# A nanobody against a Neobacillus DUF4912 domain-containing protein

The target is a DUF4912 domain-containing protein from Neobacillus: MIQEMPIKGELKAKLVTPQKMFLYWDASDIPKKIIQSFFHLNFDKLVPIVRIYDVTEIIFNGKNAHHFYEVSISYQQGFWFIKGLTANRSYVAELGVYVSETSFFPIFRSTCIHTPSADIPLSNELYQDVLQFKRYEEEPPKWRDYVSTYSYYVEKNRPEENNA

The starting nanobody, numbered sequentially rather than by an antibody scheme, is: QVQLQESGGGLEQAGDSLRLSCAASGLTSSSSATGWFRQAPGKEREFVAYIIGPGGNTYYTNSVKGRFTISRDNAKNTVYLQMNSLKPEDTAVYYCARPRLLTKDTSESEFAYWGQGTQVTVSS

Predicted starting complex, target first:
């Protein structure tokens, strides 16, 4: 039976502030099995990448975002903070790998995250989400080895349009 | 078609510094990776340093850690190798190279595009 790609429900996203989201996932063997099966490549040797797509006022189909940027992440860490979001936009995240020079293969896709206007007070629900994420921000600094990457926006170095 | 051109090689004294550049032309993505390899006289070509992915993660062979720094200027499609505290054993032809596949594997066979090399000579 053909698995629908990218897989939904595994990469989760929650808004932390109007400019920051928290991505999290189970660091399962799903990506390793998929990459071996589809491409005969070893996922552990590839570079896991998160793409952040601005999909404001569109229904995202994998190819039609207004723009996107990429960050290298640690898959085994099981979470990543994404900073530098713009208020009043809609975002989708994908976790995947390049399987060739130009072909990004998305493995997981998040639901759409909507950033509020910068002048909207934090809701009680958003405040509770922020409190539950403080533990992750105080963990040993694995993400400090990658901090500059997830705040980085590389529009002029963007690869060819993703397809697949 | 990607073309790579190294520059910045020369003759230096032990303890000095030198910066190599690797300029890329042709189609280049922000997710590409660039490595430096070197070949000393009578030796096989060996891995030196690697910068990979949009985050610019870096990897080094043990003999250059703390002395060499690889960096990238995406606006200029150029990768640099800053070589500090040079030693006579750093004498080699230095090559920049790019893999066909974005991979953490630094084996020479993973690299498809190579520059012509630049000579670095370090006298005692």
């Amino acid at each position: 039976m053909i698995q629908e790609m990218p897989i939904k429900g595994e990469l989760k996203a929650k808004l932390v502030t109007p400019q920051k989201m928290f991505l999290y996932w189970d660091a399962s063997d799903i990506p390793k099995k998929i990459i071996q099966s589809f491409f005969h490549l070893n996922f552990d040797k590839l570079v896991p990448i998160v793409r952040i797509y601005d999909v404001t006022e569109i229904i995202f189909n994998g190819k039609n975002a207004h723009h996107f940027y990429e960050v290298s992440i640690s898959y085994q860490q099981g979470f990543w903070f994404i900073k530098g979001l713009t208020a009043n936009r809609s975002y989708v995240a994908e976790l995947g790998v390049y399987v060739s020079e130009t072909s990004f293969f998305p493995i997981f896709r998040s639901t759409c995250i909507h950033t509020p206007s910068a002048d909207i007070p934090l809701s009680n629900e958003l405040y509770q989400d922020v409190l539950q994420f403080k533990r992750y921000e105080e963990e040993p600094p694995k993400w400090r080895d990658y901090v500059s990457t997830y705040s980085y926006y590389v529009e002029k170095n963007r690869p060819e349009e993703n397809n697949a | 078609q990607v073309q790579l051109q190294e520059s910045g090689g020369g003759l230096e004294q032990a303890g000095d510094s030198l910066r190599l550049s690797c300029a890329a032309s042709g189609l280049t993505s922000s997710s590409s990776a660039t490595g430096w390899f070197r070949q000393a006289p009578g030796k096989e070509r060996e891995f030196v340093a690697y910068i990979i992915g949009p985050g610019g993660n870096t990897y080094y062979t043990n003999s250059v850690k703390g002395r060499f720094t690889i960096s990238r200027d995406n606006a200029k499609n150029t990768v640099y190798l800053q070589m500090n505290s040079l030693k006579p054993e750093d004498t080699a032809v230095y090559y920049c190279a790019r893999p066909r596949l974005l991979t953490k594997d630094t084996s020479e066979s993973e690299f498809a595009y190579w520059g012509q090399g630049t000579q670095v000579t370090v006298s005692s």

All structures and binding effects described here are computed, and none is measured in a laboratory.

## CDR3 and its target neighbours

The first variant, L101M/K104D, alters the binder's CDR3. L101 nestles among target L41, L46, V99 and S100, while K104 lies against target V47 and shares a backbone hydrogen bond with K45. Against the parent, the best design so far, this variant is predicted to be a far weaker binder. No reliable pose emerges, so neither the flexible methionine nor the charge reversal can be singled out.

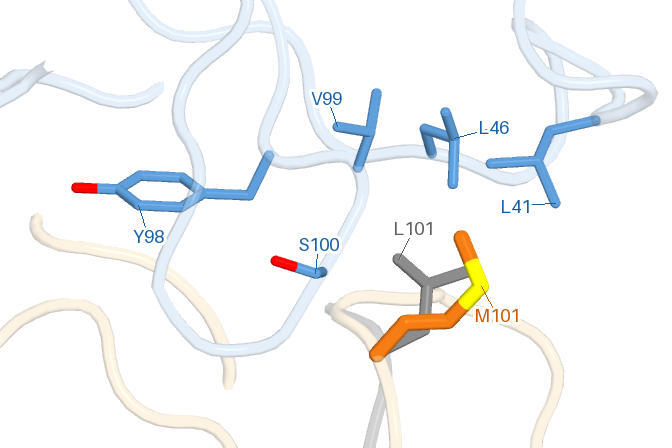
L101M, overlaid on the parent's pose near target L41, L46, V99 and S100, with the old side chain gray, the new one orange and target residues blue. Here and below, any dashes link polar atoms that lie close in one sampled model; the text follows the consensus of the predictions, so the two can differ.

R100V/L102N replaces CDR3 residues that rest on target E101 and V47, respectively. Predicted binding drops sharply, and the model cannot place the binder with confidence. Removing a positive charge beside glutamate and putting an amide against valine could both be costly.

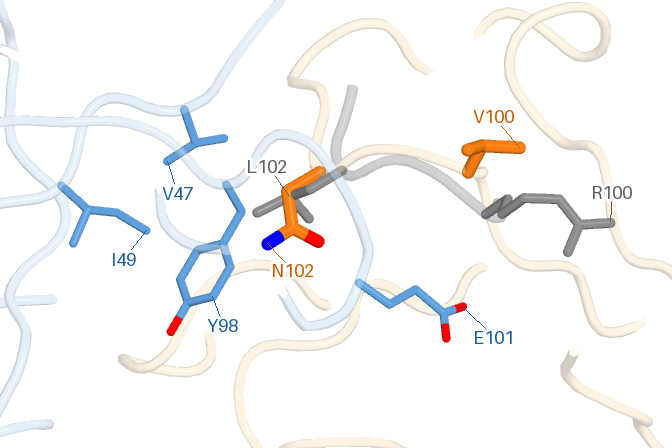
R100V/L102N with target V47, I49, Y98 and E101.

S31L/T103G changes a CDR1 serine that grazes target E70 and Y98, and a CDR3 threonine hydrogen-bonded to the target's K45 backbone. The pair greatly lowers computed affinity and leaves the pose uncertain. Glycine lacks threonine's hydroxyl and may loosen the loop, though leucine could also contribute.

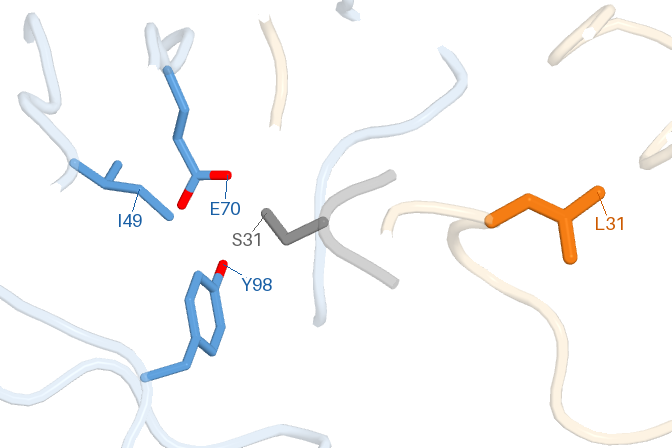
S31L, overlaid on the parent's pose near target I49, E70 and Y98.

## CDR2 and the flanking loops

In CDR2, I52V/G56W shortens an isoleucine lying on target V47 and enlarges a glycine with no steady target contact. The predicted effect is higher affinity, and this variant becomes the parent. The pose shifts, but V52 only brushes V47 and W56 finds no lasting partner, so their contacts do not explain the gain.

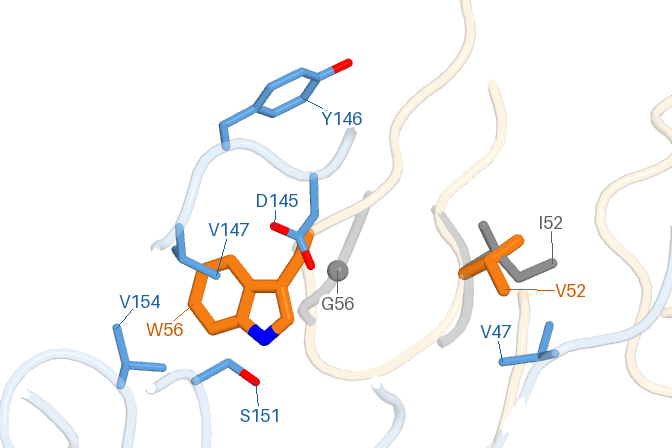
I52V/G56W with target V47, Y146 and V147, the old binder overlaid on the new pose.

S31N/L101M changes the serine, now hydrogen-bonded to target E70 and touching Y98, and the leucine among target L41, L46, V99 and S100. The likely result is a large loss of affinity, with no dependable pose. Both variants containing M101 fare badly, suggesting a preference for leucine's shape, although neither isolates it.

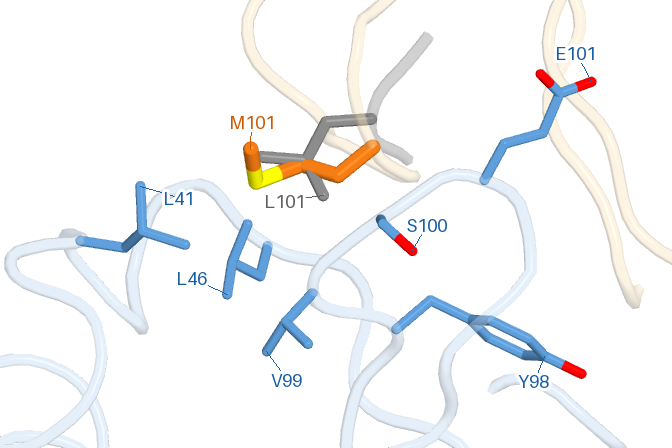
L101M with target L41, L46, V99 and S100.

K104R/D105N alters the CDR3 residues facing target K45: K104 touches it and bonds to its backbone, and D105 forms a salt bridge with it. The binder is expected to bind much more loosely, and its placement is unresolved. Arginine keeps the positive charge, but asparagine gives up the negative one that complements K45, a plausible cost.

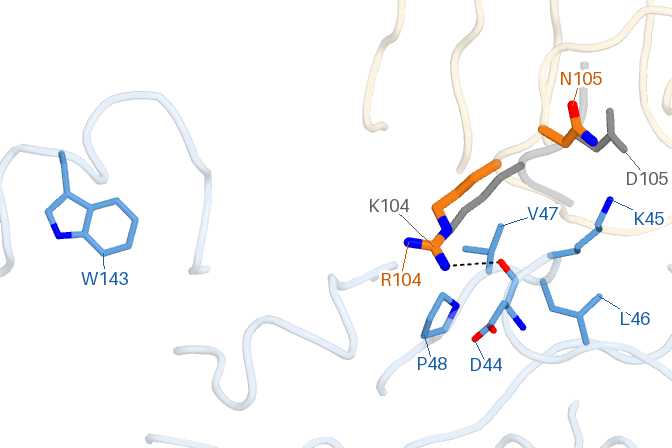
K104R/D105N with target D44, K45, L46 and V47.

L27N/L102T pairs a CDR1 position lacking steady contact with the CDR3 leucine on target V47. This variant is probably far weaker than the parent, and no convincing pose is found. Threonine may cover the valine poorly, or L27 may support the binder's own loop.

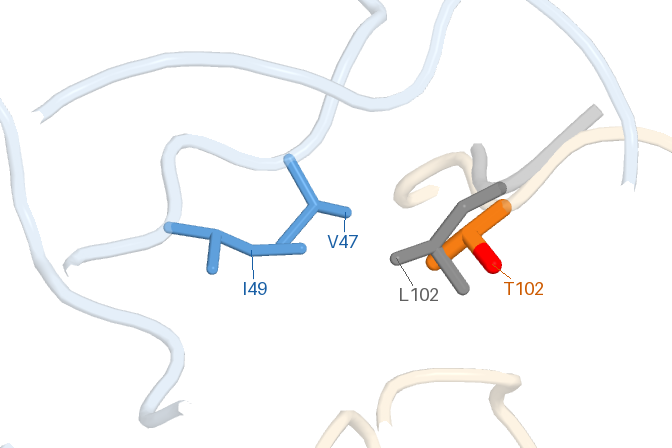
L102T with target V47 and I49.

L27G/L101F again changes the noncontacting L27, along with the leucine among target L41, L46, V99 and S100. Modelled binding falls steeply, without a trustworthy pose. An aromatic ring may fit this patch badly, while glycine may unsettle CDR1.

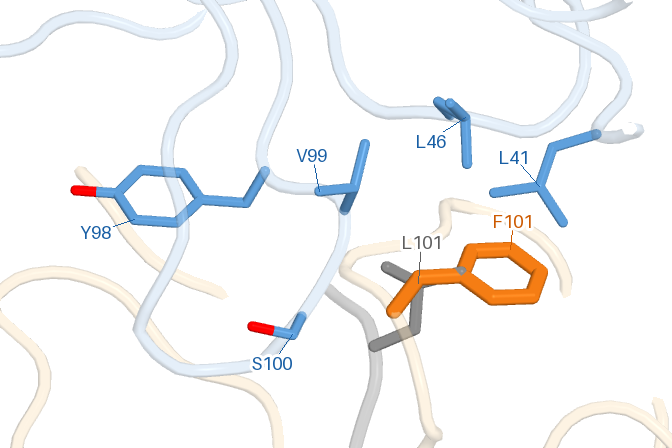
L101F with target L41, L46, V99 and S100.

R100L/L101E replaces that same leucine and an arginine now salt-bridged to target E101. The mutations greatly reduce predicted affinity and leave no settled pose. The chemistry looks doubly mismatched, with a hydrocarbon facing an acid and an acid facing a largely hydrophobic patch.

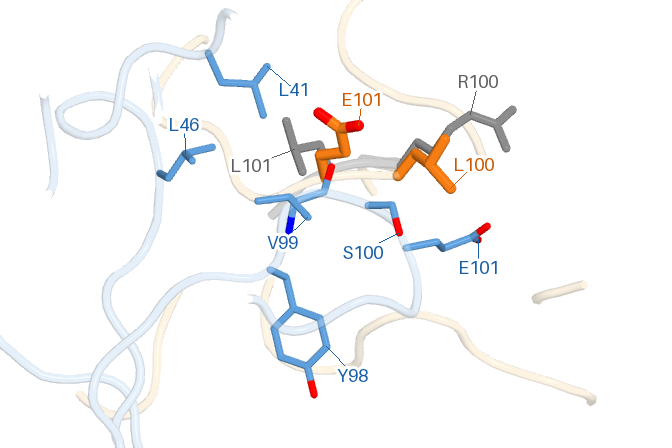
R100L/L101E, overlaid on the parent's pose near target L46, V99, S100 and E101.

## The target's E70 strand and K45 loop

S30R/G53T changes a CDR1 serine bonded to the target's E70 backbone and a CDR2 glycine that skims target S72. Computed affinity rises, making this the new parent. R30 hydrogen-bonds to target N162, though it also approaches the like-charged R51, and T53 has no steady contact. In the shifted pose, the binder's S31 backbone bonds to target E70, and its P54 trades packing on target S72 for backbone hydrogen bonds. Better alignment along this strand may explain the gain.

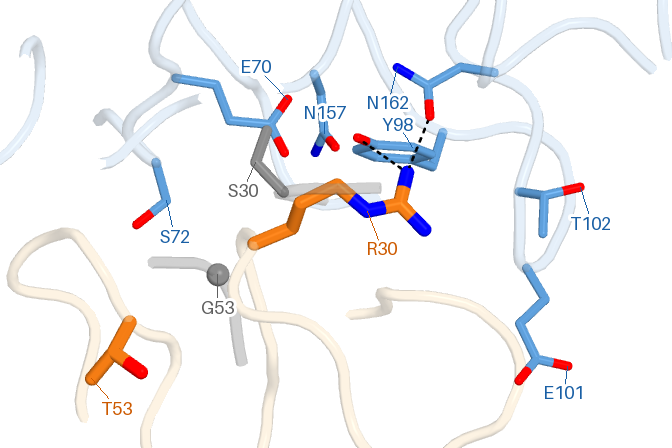
S30R/G53T with target E70, S72 and N162.

N57Y/K104Y replaces a CDR2 asparagine that lightly touches target V47, S72 and I73, and the lysine lying along target K45, L46 and V47. The prediction is a large gain in affinity, and both mutations are carried forward. Y57 has no steady contact. Y104 keeps the backbone bond to K45 and covers L46, V47 and P48, while the pose adjusts so that binder L102 pairs its backbone with V47. A ring plausibly suits this nonpolar stretch better than a positive charge beside K45, though its contribution is not isolated.

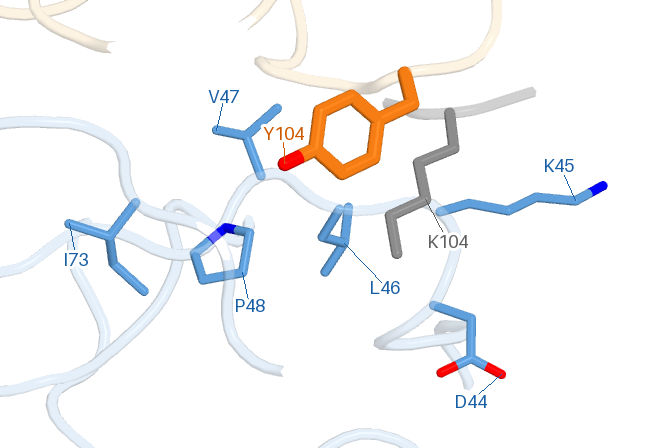
K104Y with target K45, L46, V47 and P48.

## The surfaces around target W80 and E101

In this parent, binder W56 bonds to the target's I73 backbone and rests on I73, S74, W80 and V147, while Y113 in CDR3 touches and hydrogen-bonds to target E101. After W56Q/Y113A, the binder likely binds far more loosely. Q56 merely grazes target P159, and A113 loses contact. The pose moves, breaking the binder's R100 salt bridge and the backbone pairing of P54 with target S72. Removing both rings appears to undermine neighbouring contacts too.

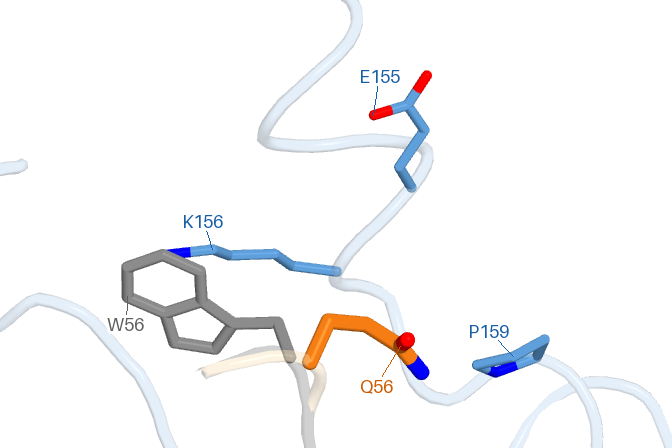
W56Q with target E155, K156 and P159, the old binder overlaid on the new pose.

L101I/Y113F reshapes the leucine on target L46, V99 and S100 and removes the hydroxyl bonded to target E101. The variant is probably weaker than the parent. I101 no longer reaches L46, F113 keeps only its packing, and the binder's R100 salt bridge disappears as the pose shifts. Branching nearer the backbone may make isoleucine a poorer fit.

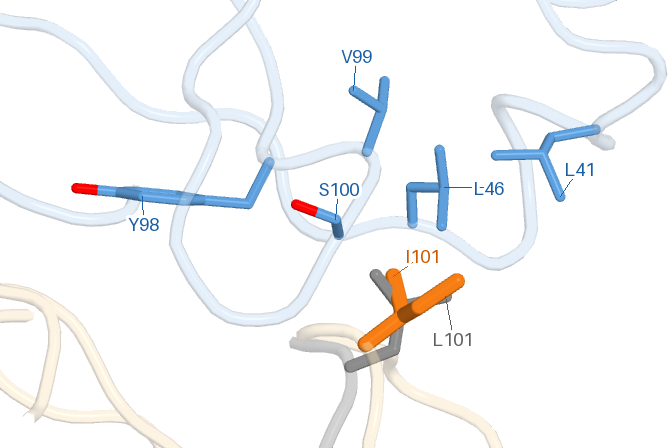
L101I with target L46, V99 and S100.

V52I/W56G restores the starting residues where valine now meets target V47 and tryptophan lies on target I73, S74, W80 and V147. Predicted binding goes down sharply. I52 still meets V47 in the altered pose, but G56 contacts nothing steadily, which points to the missing ring as a likely cost.

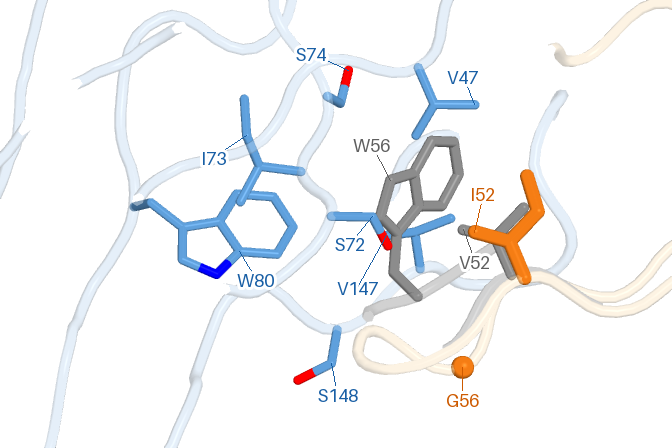
V52I/W56G with target V47, I73, S74, W80 and V147.

R30S/W56G removes the same tryptophan and an arginine that now lies on target F68 and E70, bonding to the F68 backbone. The pair lowers computed affinity. The binder shifts, with S30 touching and hydrogen-bonding to E70 and G56 only skimming target S72 and V147. The serine's contact apparently cannot replace what the larger side chains supply.

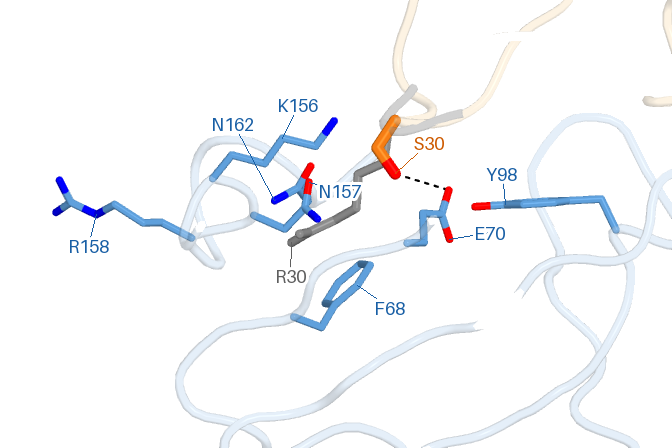
R30S with target F68, E70 and Y98.

## CDR3 and CDR1 beside target I49 and Y98

R100T/L102D replaces the arginine paired with target E101 and the leucine covering target V47 and I49. Modelled affinity falls greatly. T100 hardly reaches E101, and D102 keeps its backbone bond and contact with V47 but loses I49. The pose changes, and CDR1 gives up contacts with target F68 and E70. New bonds from CDR2 to target S72 seem insufficient to offset a lost salt bridge and an acid on a hydrophobic surface.

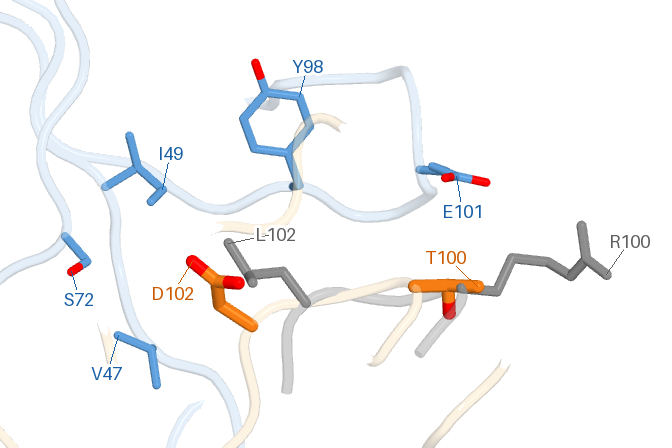
R100T/L102D with target V47, I49 and E101.

S29R/Y113F changes a CDR1 serine without steady contact and the tyrosine bonded to target E101. The prediction is no real difference, so the parent stays. In a shifted pose, R29 lies on target Y98 and bonds to the E101 backbone, while F113 retains its packing. Either the arginine compensates or the hydroxyl matters little.

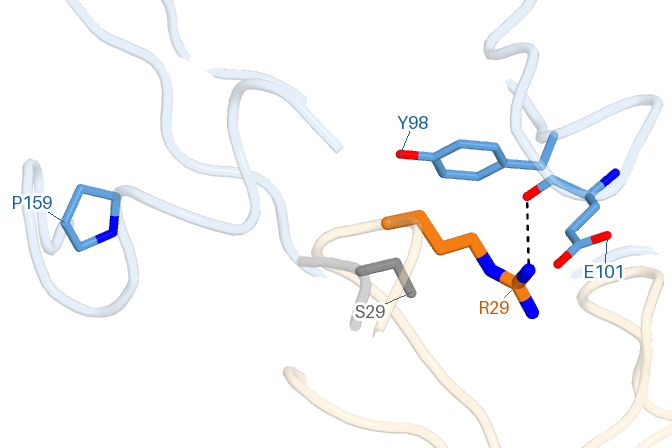
S29R with target Y98, E101 and P159.

S31V/W56G replaces the serine bonded to target E70 and the tryptophan on target I73, S74, W80 and V147. The binder likely binds about as before, and the parent is retained. With the pose shifted, G56 makes only glancing contacts, but V31 fits against target I49, E70, V71 and S72 and bonds to E70 through its backbone. Since the other W56G variants lose predicted affinity, this new packing may be compensating.

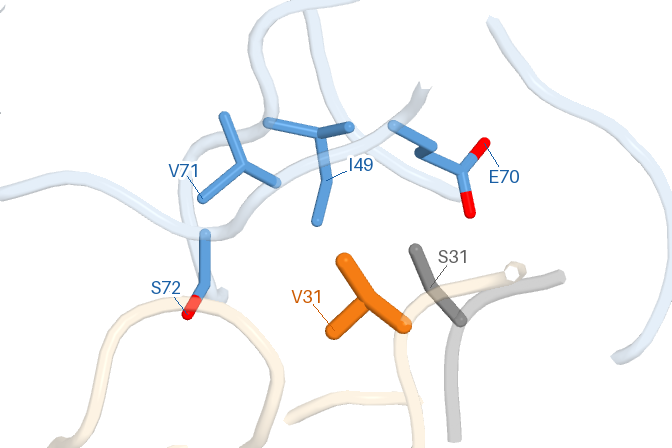
S31V with target I49, E70, V71 and S72.

## The whole interface

The best design carries S30R/I52V/G53T/G56W/N57Y/K104Y, has a confidently modelled interface and is predicted to bind far better than the start. Its sequence is: QVQLQESGGGLEQAGDSLRLSCAASGLTSRSSATGWFRQAPGKEREFVAYIVTPGWYTYYTNSVKGRFTISRDNAKNTVYLQMNSLKPEDTAVYYCARPRLLTYDTSESEFAYWGQGTQVTVSS

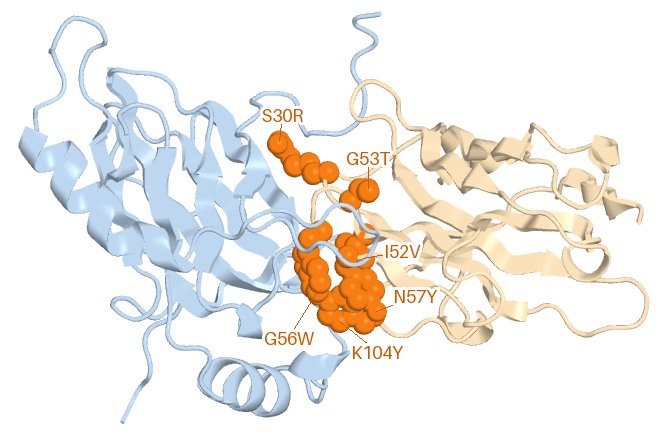
The final complex, with the target pale blue, the binder pale orange and the side chains that differ from the start as orange spheres.

Every variant changes two residues, so individual preferences remain inferences. The predictions favor a CDR3 that hydrogen-bonds to the backbone of target K45 and V47 and covers the surrounding nonpolar surface. That means leucine at binder positions 101 and 102, threonine at 103 and tyrosine at 104. Target E101 is best met by the positive charge of binder R100 and a ring at 113, whose hydroxyl may be dispensable.

In CDR2, the predictions favor V52 on target V47, backbone pairing between P54 and target S72, and a large aromatic at 56 near target W80. In CDR1, R30 and S31 engage target F68 and E70, and valine at 31 may be a useful alternative. They disfavor polar or acidic residues at binder 101 and 102, even conservative reshaping of L101, uncharged replacements for R100, and removing W56 without new packing elsewhere.